# Reading a nanobody interface on an archaeal exosome subunit

The binder covered a face of an Aciduliprofundum exosome subunit built from β-strands and neighbouring loops, where aromatic side chains lay among charged ones. The binder was a 117-residue nanobody, numbered sequentially like the target rather than by an antibody scheme.

Target: MIKYIYFRCFAHATEDIDKVRKAFKFITQKDNFKEREEKGYYGNKIIILETKITKKNEVVEFWRRMKDYGIVDEILPMLDEIVDEQGMLYLRFDKQQAYLEKLALTIHGDSIAMHAKLESYPMKKGKAISNFKKFVEEI

Starting binder: EVQLVESGGGLVQPGGSLRLSCAASGGTLRHFFIGWFRQAPGKEREFVAAIDPASGITAYADSVKGRFTISADNSKNTAYLQMNSLKPEDTAVYYCAKDAGEFAEDWGQGTLVTVSS

Co-folded model of the target and the binder:
């Protein structure tokens, strides 16, 4: 089972905030995400966007969508690299592709960062990965 | 959980500098945002600075902008907070945490910074 999914990104002063909001909504499927305004290194405006999915049906819907877009197939061979020893799975989505309504994973630069808490009993990386594989196969 | 350990706090005179460290284990720094927060006696914990170690993008509270610099060294799995031009108002216990927003978690134990004559 997946306990929750958490998403966050920065929106820079040089970006159109509405475009970043669209990208974030496209990835997360949430309308009511949180925004907090701060300052960047040069005093420029930075907005931090974040949301968390905790409801079981929304977690399932997210991963079904990832399966439909081929994201699950892309990450299955990489699980040892993207899952940590505490059962946390990490992904990053390209912001520009998300604005264009495309799901594209990235390892570089400015992205929408995600982590999902994988469960196992007892908590072990190998068991968490095995449970995740079973979960995505059955949905 | 990611284990975060803060260090580098101490007593410093107004106008002085300190560098705080946040060493991570049990997880890889570049996977998540790192936030620095602080709590003065009788006050709520407040945001100070955040970094995305994968991109190097940073954010700062207005009260510390221009005086504090957050950075990350992925090879040492450690984030840093360089604090310059310190003021008595900066006196607090400083915490690092996984992520930078209202959902920050995996808090360290804190390191005390005291700025006084």
């Amino acid at each position: 089972m997946i306990k929750y999914i958490y998403f966050r990104c920065f929106a820079h002063a040089t970006e159109d905030i509405d475009k970043v909001r669209k990208a974030f909504k496209f990835i997360t499927q949430k309308d009511n995400f949180k925004e907090r305004e701060e300052k960047g290194y040069y005093g420029n405006k930075i907005i931090i966007l974040e949301t968390k999915i905790t409801k079981k049906n929304e977690v399932v819907e997210f991963w079904r969508r990832m399966k439909d877009y081929g994201i699950v197939d892309e990450i299955l061979p990489m699980l040892d690299e993207i899952v940590d020893e505490q059962g946390m799975l990490y992904l990053r989505f390209d912001k520009q592709q998300a604005y264009l309504e495309k799901l594209a994973l990235t390892i570089h630069g400015d992205s929408i960062a995600m982590h999902a808490k994988l469960e196992s009993y007892p908590m072990k990386k190998g068991k968490a990965i095995s449970n995740f594989k079973k979960f995505v196969e059955e949905i | 959980e990611v284990q975060l350990v803060e260090s580098g706090g101490g007593l410093v005179q107004p106008g002085g500098s300190l560098r705080l460290s946040c060493a991570a284990s049990g997880g890889t720094l570049r996977h998540f945002f790192i936030g620095w927060f602080r709590q003065a006696p009788g006050k709520e914990r407040e945001f100070v600075a955040a970094i995305d170690p994968a991109s190097g993008i940073t954010a700062y509270a207005d009260s510390v902008k221009g005086r504090f610099t957050i950075s990350a060294d992925n090879s040492k799995n450690t984030a840093y907070l360089q604090m310059n031009s310190l003021k008595p108002e900066d006196t607090a216990v400083y915490y690092c945490a996984k992520d930078a927003g209202e959902f920050a978690e995996d808090w360290g134990q804190g390191t005390l910074v005291t700025v006084s004559s």

All structures and binding effects here came from computation, not experiment. Each design was made by swapping binder residues in the baseline, the best design up to that point.

## 1. D52F

D52F left the binder's predicted hold far looser. Asp52, in CDR2, had lain against target Phe10 and formed a salt bridge with target Arg92. With phenylalanine, no reliable complex emerged, probably because a bulky, uncharged ring suited that basic site poorly.

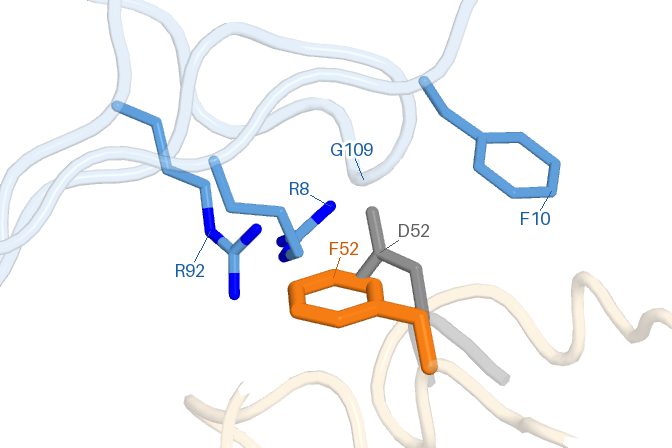
D52F near target Arg8, Phe10 and Arg92, with the old side chain gray, the new one orange and target residues blue. Only one of the repeated predictions is pictured each time, with dashes for its possible hydrogen bonds; the text follows the consensus of the predictions, so the two can differ.

## 2. F33A

F33A sent predicted binding sharply up and became the baseline. In CDR1, Phe33 had pressed against target Arg8, Cys9 and Phe10, whereas alanine only grazed Arg8. Binder Asp52 gained a salt bridge to that arginine, and binder Asp99 a hydrogen bond to target Tyr6. The ring had perhaps obstructed better pairings.

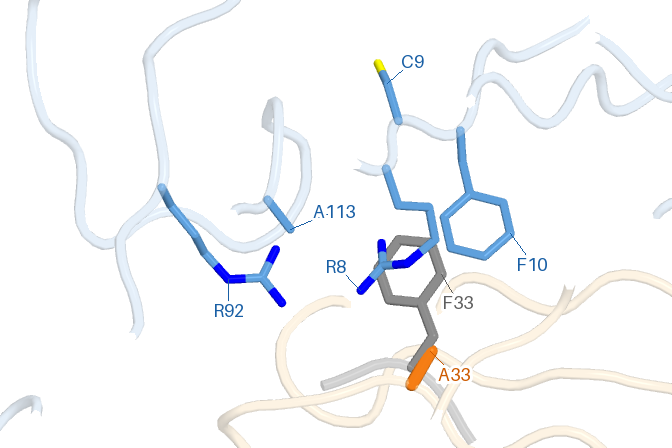
F33A beside target Arg8, Cys9 and Phe10.

## 3. G26K/E102A

Given G26K/E102A, the binder was expected to bind about as well, so the baseline stayed. Lys26 in CDR1 made no lasting contact. Ala102 in CDR3 gave up the salt bridge to target Lys34 but kept a backbone hydrogen bond to target Glu50. The bridge seemed dispensable, though new contacts elsewhere may have compensated.

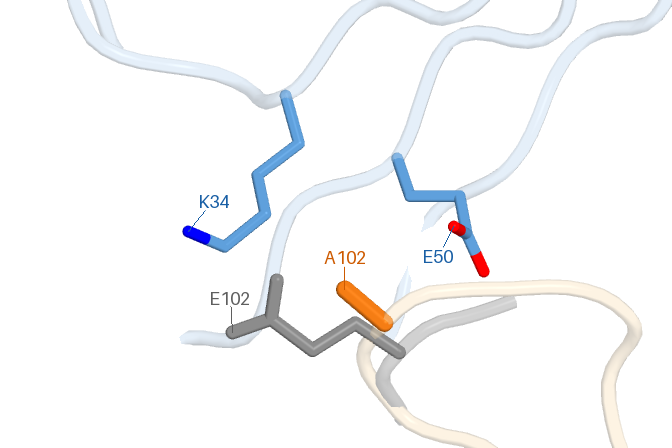
E102A beside target Lys34 and Glu50.

## 4. H31F/D99L

The modelled hold with H31F/D99L was much weaker, and the binder sat differently. Phe31 in CDR1 kept histidine's contact with target Tyr90 and added Ile82. Leu99 in CDR3 lost aspartate's bonds to target Tyr6 and Arg8, touching Tyr41 instead. Either swap could have displaced the binder.

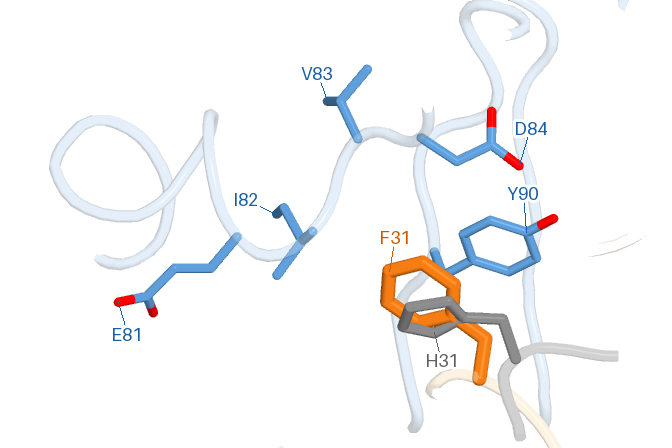
H31F near target Ile82 and Tyr90.

## 5. T58S/K98G

T58S/K98G brought predicted binding far below the baseline. Ser58 in CDR2 skimmed the target as threonine had. Gly98 in CDR3 lost lysine's hydrogen bond and packing with target Tyr90, while binder Asp99 lost its Arg8 bridge and approached the like-charged target Glu50. Removing lysine plausibly unsettled the loop, though neither swap was tested alone.

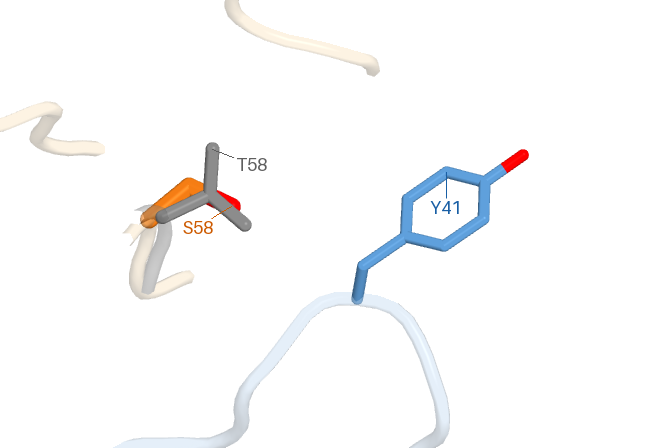
T58S near target Tyr41.

## 6. H31G/A100G

With H31G/A100G, the binder was predicted to bind far worse, and its placement was uncertain. His31 had rested on target Tyr90, and the backbone of Ala100 in CDR3 had hydrogen-bonded to target Arg36. Glycines may have left both loops too flexible.

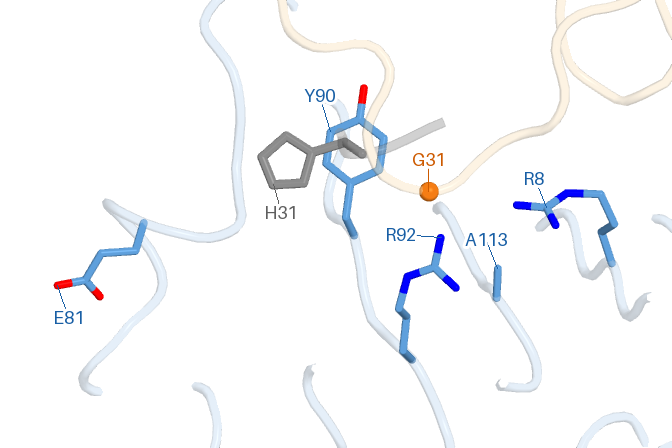
H31G near target Arg8, Tyr90 and Arg92.

## 7. H31N/A54L

H31N/A54L tightened the computed hold and was carried forward. Asn31 preserved the contact with target Tyr90. In CDR2, Ala54 had only brushed target Arg92, but leucine settled against it and Gly109. Covering the hydrocarbon stem of arginine was a plausible gain, although Asn31 could have contributed.

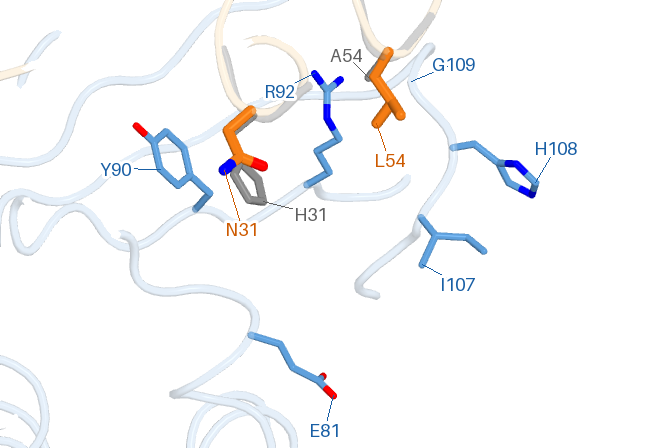
H31N/A54L near target Tyr90, Arg92 and Gly109.

## 8. T58A/A100P

T58A/A100P raised predicted binding and became the baseline. Position 58 remained peripheral. Pro100 kept the backbone hydrogen bond to target Arg36 and added contacts with Phe10, Ile48 and Glu50, while binder Ala33 and Ala50 also met Phe10. Proline may have filled space and stiffened CDR3, but the swaps were not separated.

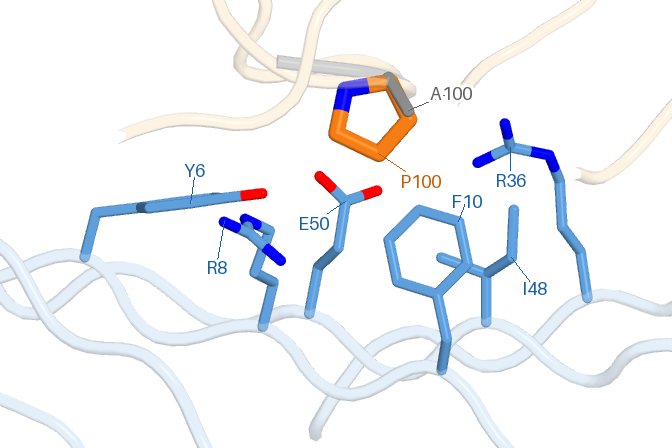
A100P among target Phe10, Arg36, Ile48 and Glu50.

## 9. D52Y/G101W

Given D52Y/G101W, the binder was expected to bind much worse, with no dependable placement. Tyrosine removed the charge that had paired with target Arg8 and Arg92, echoing design 1. Tryptophan also added bulk in CDR3, where Gly101 had passed close to target Arg36 and Glu50.

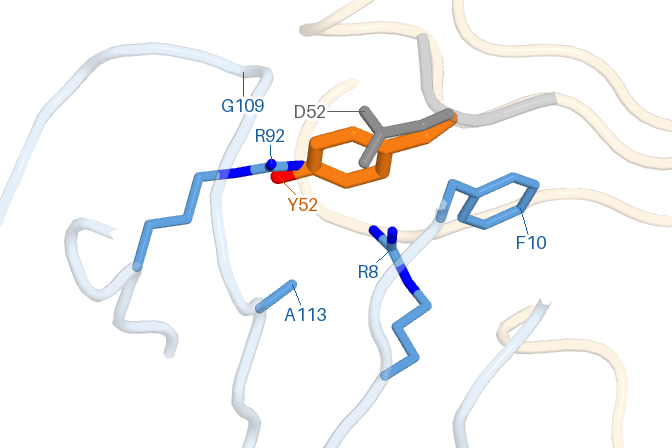
D52Y, laid onto the earlier design's pose, near target Arg8, Phe10 and Arg92.

## 10. A58W/A59W

The predicted hold with A58W/A59W was far looser, and no convincing complex formed. Ala59 in CDR2 had fitted against target Glu38 and Ile46, while Ala58 skirted Lys39, Gly40 and Ile46. Such large rings probably lacked room, especially beside binder Tyr60, whose backbone had paired with target Lys39 in the starting design.

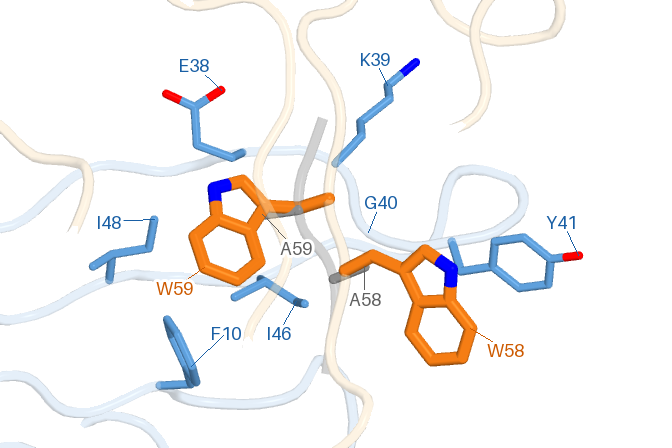
A58W/A59W near target Glu38, Lys39, Gly40 and Ile46.

## 11. F32W/E105Y

F32W/E105Y lowered computed binding steeply. Trp32 in CDR1 turned a glancing contact with target Tyr90 into packing and a hydrogen bond, but binder Lys98 lost its own bond to that tyrosine. Tyr105 in CDR3 forfeited glutamate's hydrogen bond to target Tyr4. The new contacts apparently did not repay the losses.

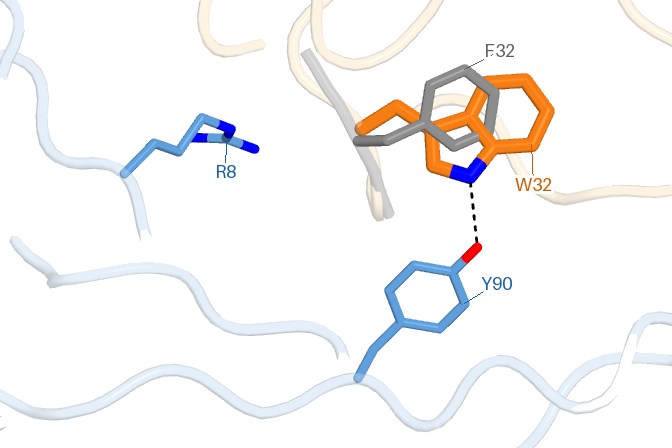
F32W beside target Arg8 and Tyr90.

## 12. P100A/F103W

With P100A/F103W, the binder was predicted to bind much as before, and the baseline stood. Ala100 kept the bond to target Arg36 but shed proline's packing. Trp103 in CDR3 touched the same target residues as phenylalanine, including Tyr6, Glu50 and Lys52. Either both swaps mattered little or their effects cancelled.

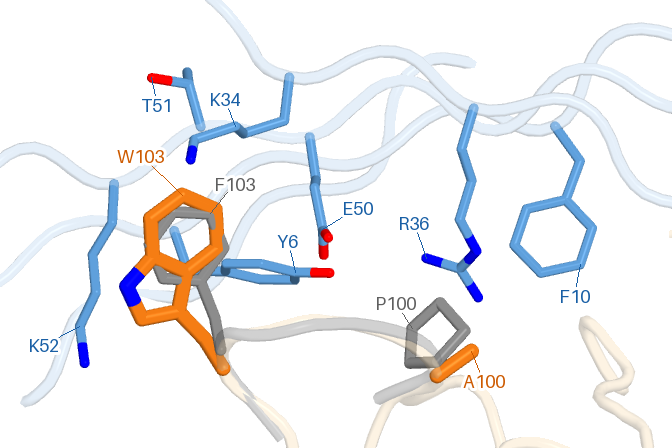
P100A/F103W near target Tyr6, Arg36, Glu50 and Lys52.

## 13. D52Q

D52Q made the modelled hold much looser. Glutamine still touched target Phe10 and hydrogen-bonded to Arg8, but the salt bridges to Arg8 and Arg92 were gone. This lone swap suggested that polarity could not substitute for aspartate's charge and compact shape.

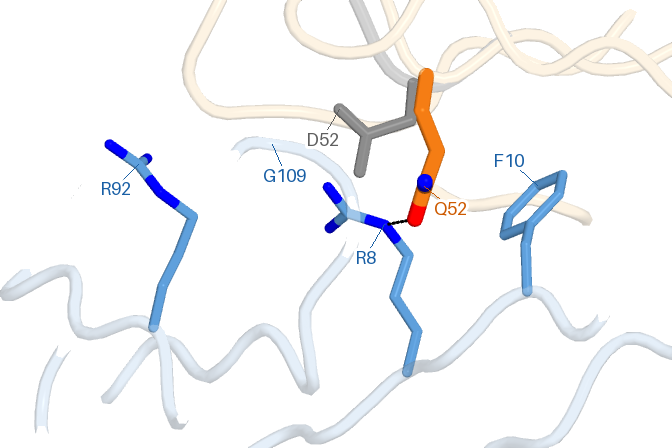
D52Q beside target Arg8, Phe10 and Arg92.

## 14. P53V/D99G

P53V/D99G lifted predicted binding and was kept. Position 53 in CDR2 made no steady contact either way, and Gly99 surrendered aspartate's contact with target Tyr6 and bridge to Arg8. However, the backbone of binder Asn31 now bonded to Arg8, and binder Phe32 and Lys98 leaned on target Tyr90. The loops may have reseated favourably, so the lost bridge alone need not explain designs 4 and 5.

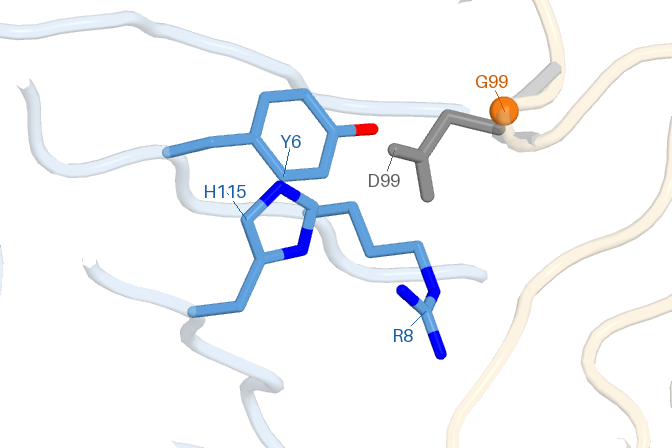
D99G near target Tyr6, Arg8 and His115.

## 15. D52E/P100N

Given D52E/P100N, the binder was expected to bind far worse. Glu52 retained the bridges to target Arg8 and Arg92. Asn100 hydrogen-bonded to target Glu50 but lost proline's packing and the Arg36 backbone bond. Glutamate's extra length, asparagine's polarity or both could have been responsible.

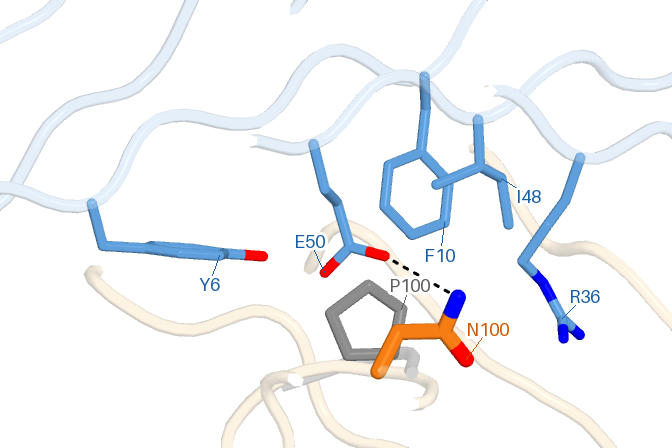
P100N among target Phe10, Arg36, Ile48 and Glu50.

## What this target wants

Design 14 was the best overall, with a confidently modelled interface and far stronger predicted binding than the start. It carried H31N/F33A/P53V/A54L/T58A/D99G/A100P.

Final binder: EVQLVESGGGLVQPGGSLRLSCAASGGTLRNFAIGWFRQAPGKEREFVAAIDVLSGIAAYADSVKGRFTISADNSKNTAYLQMNSLKPEDTAVYYCAKGPGEFAEDWGQGTLVTVSS

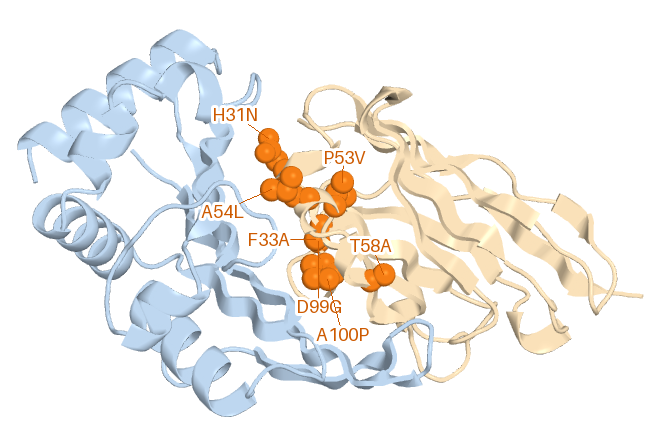
The final complex, with the target pale blue, the binder pale orange and side chains that differ from the start as orange spheres.

The predictions favoured a short acid, Asp52, paired with target Arg8 and Arg92, and a small residue at binder position 33 beside it. These had the firmest support, from single swaps. Evidence from paired swaps favoured Leu54 over target Arg92, a compact nonpolar residue at 100 bonding through its backbone to target Arg36, and Asn31, Phe32 and Lys98 around target Tyr90.

The best model also placed binder Ile57 on target Phe10, paired the Tyr60 backbone with target Lys39, set an aromatic ring at 103 against target Tyr6, and bonded Glu105 to target Tyr4. Acids at binder positions 99 and 102 appeared optional.

The predictions argued against replacing Asp52 or restoring bulk at 33. More tentatively, they disfavoured large rings at 58 and 59, glycines at 31 and 100 together, and stripping the side chain from 98.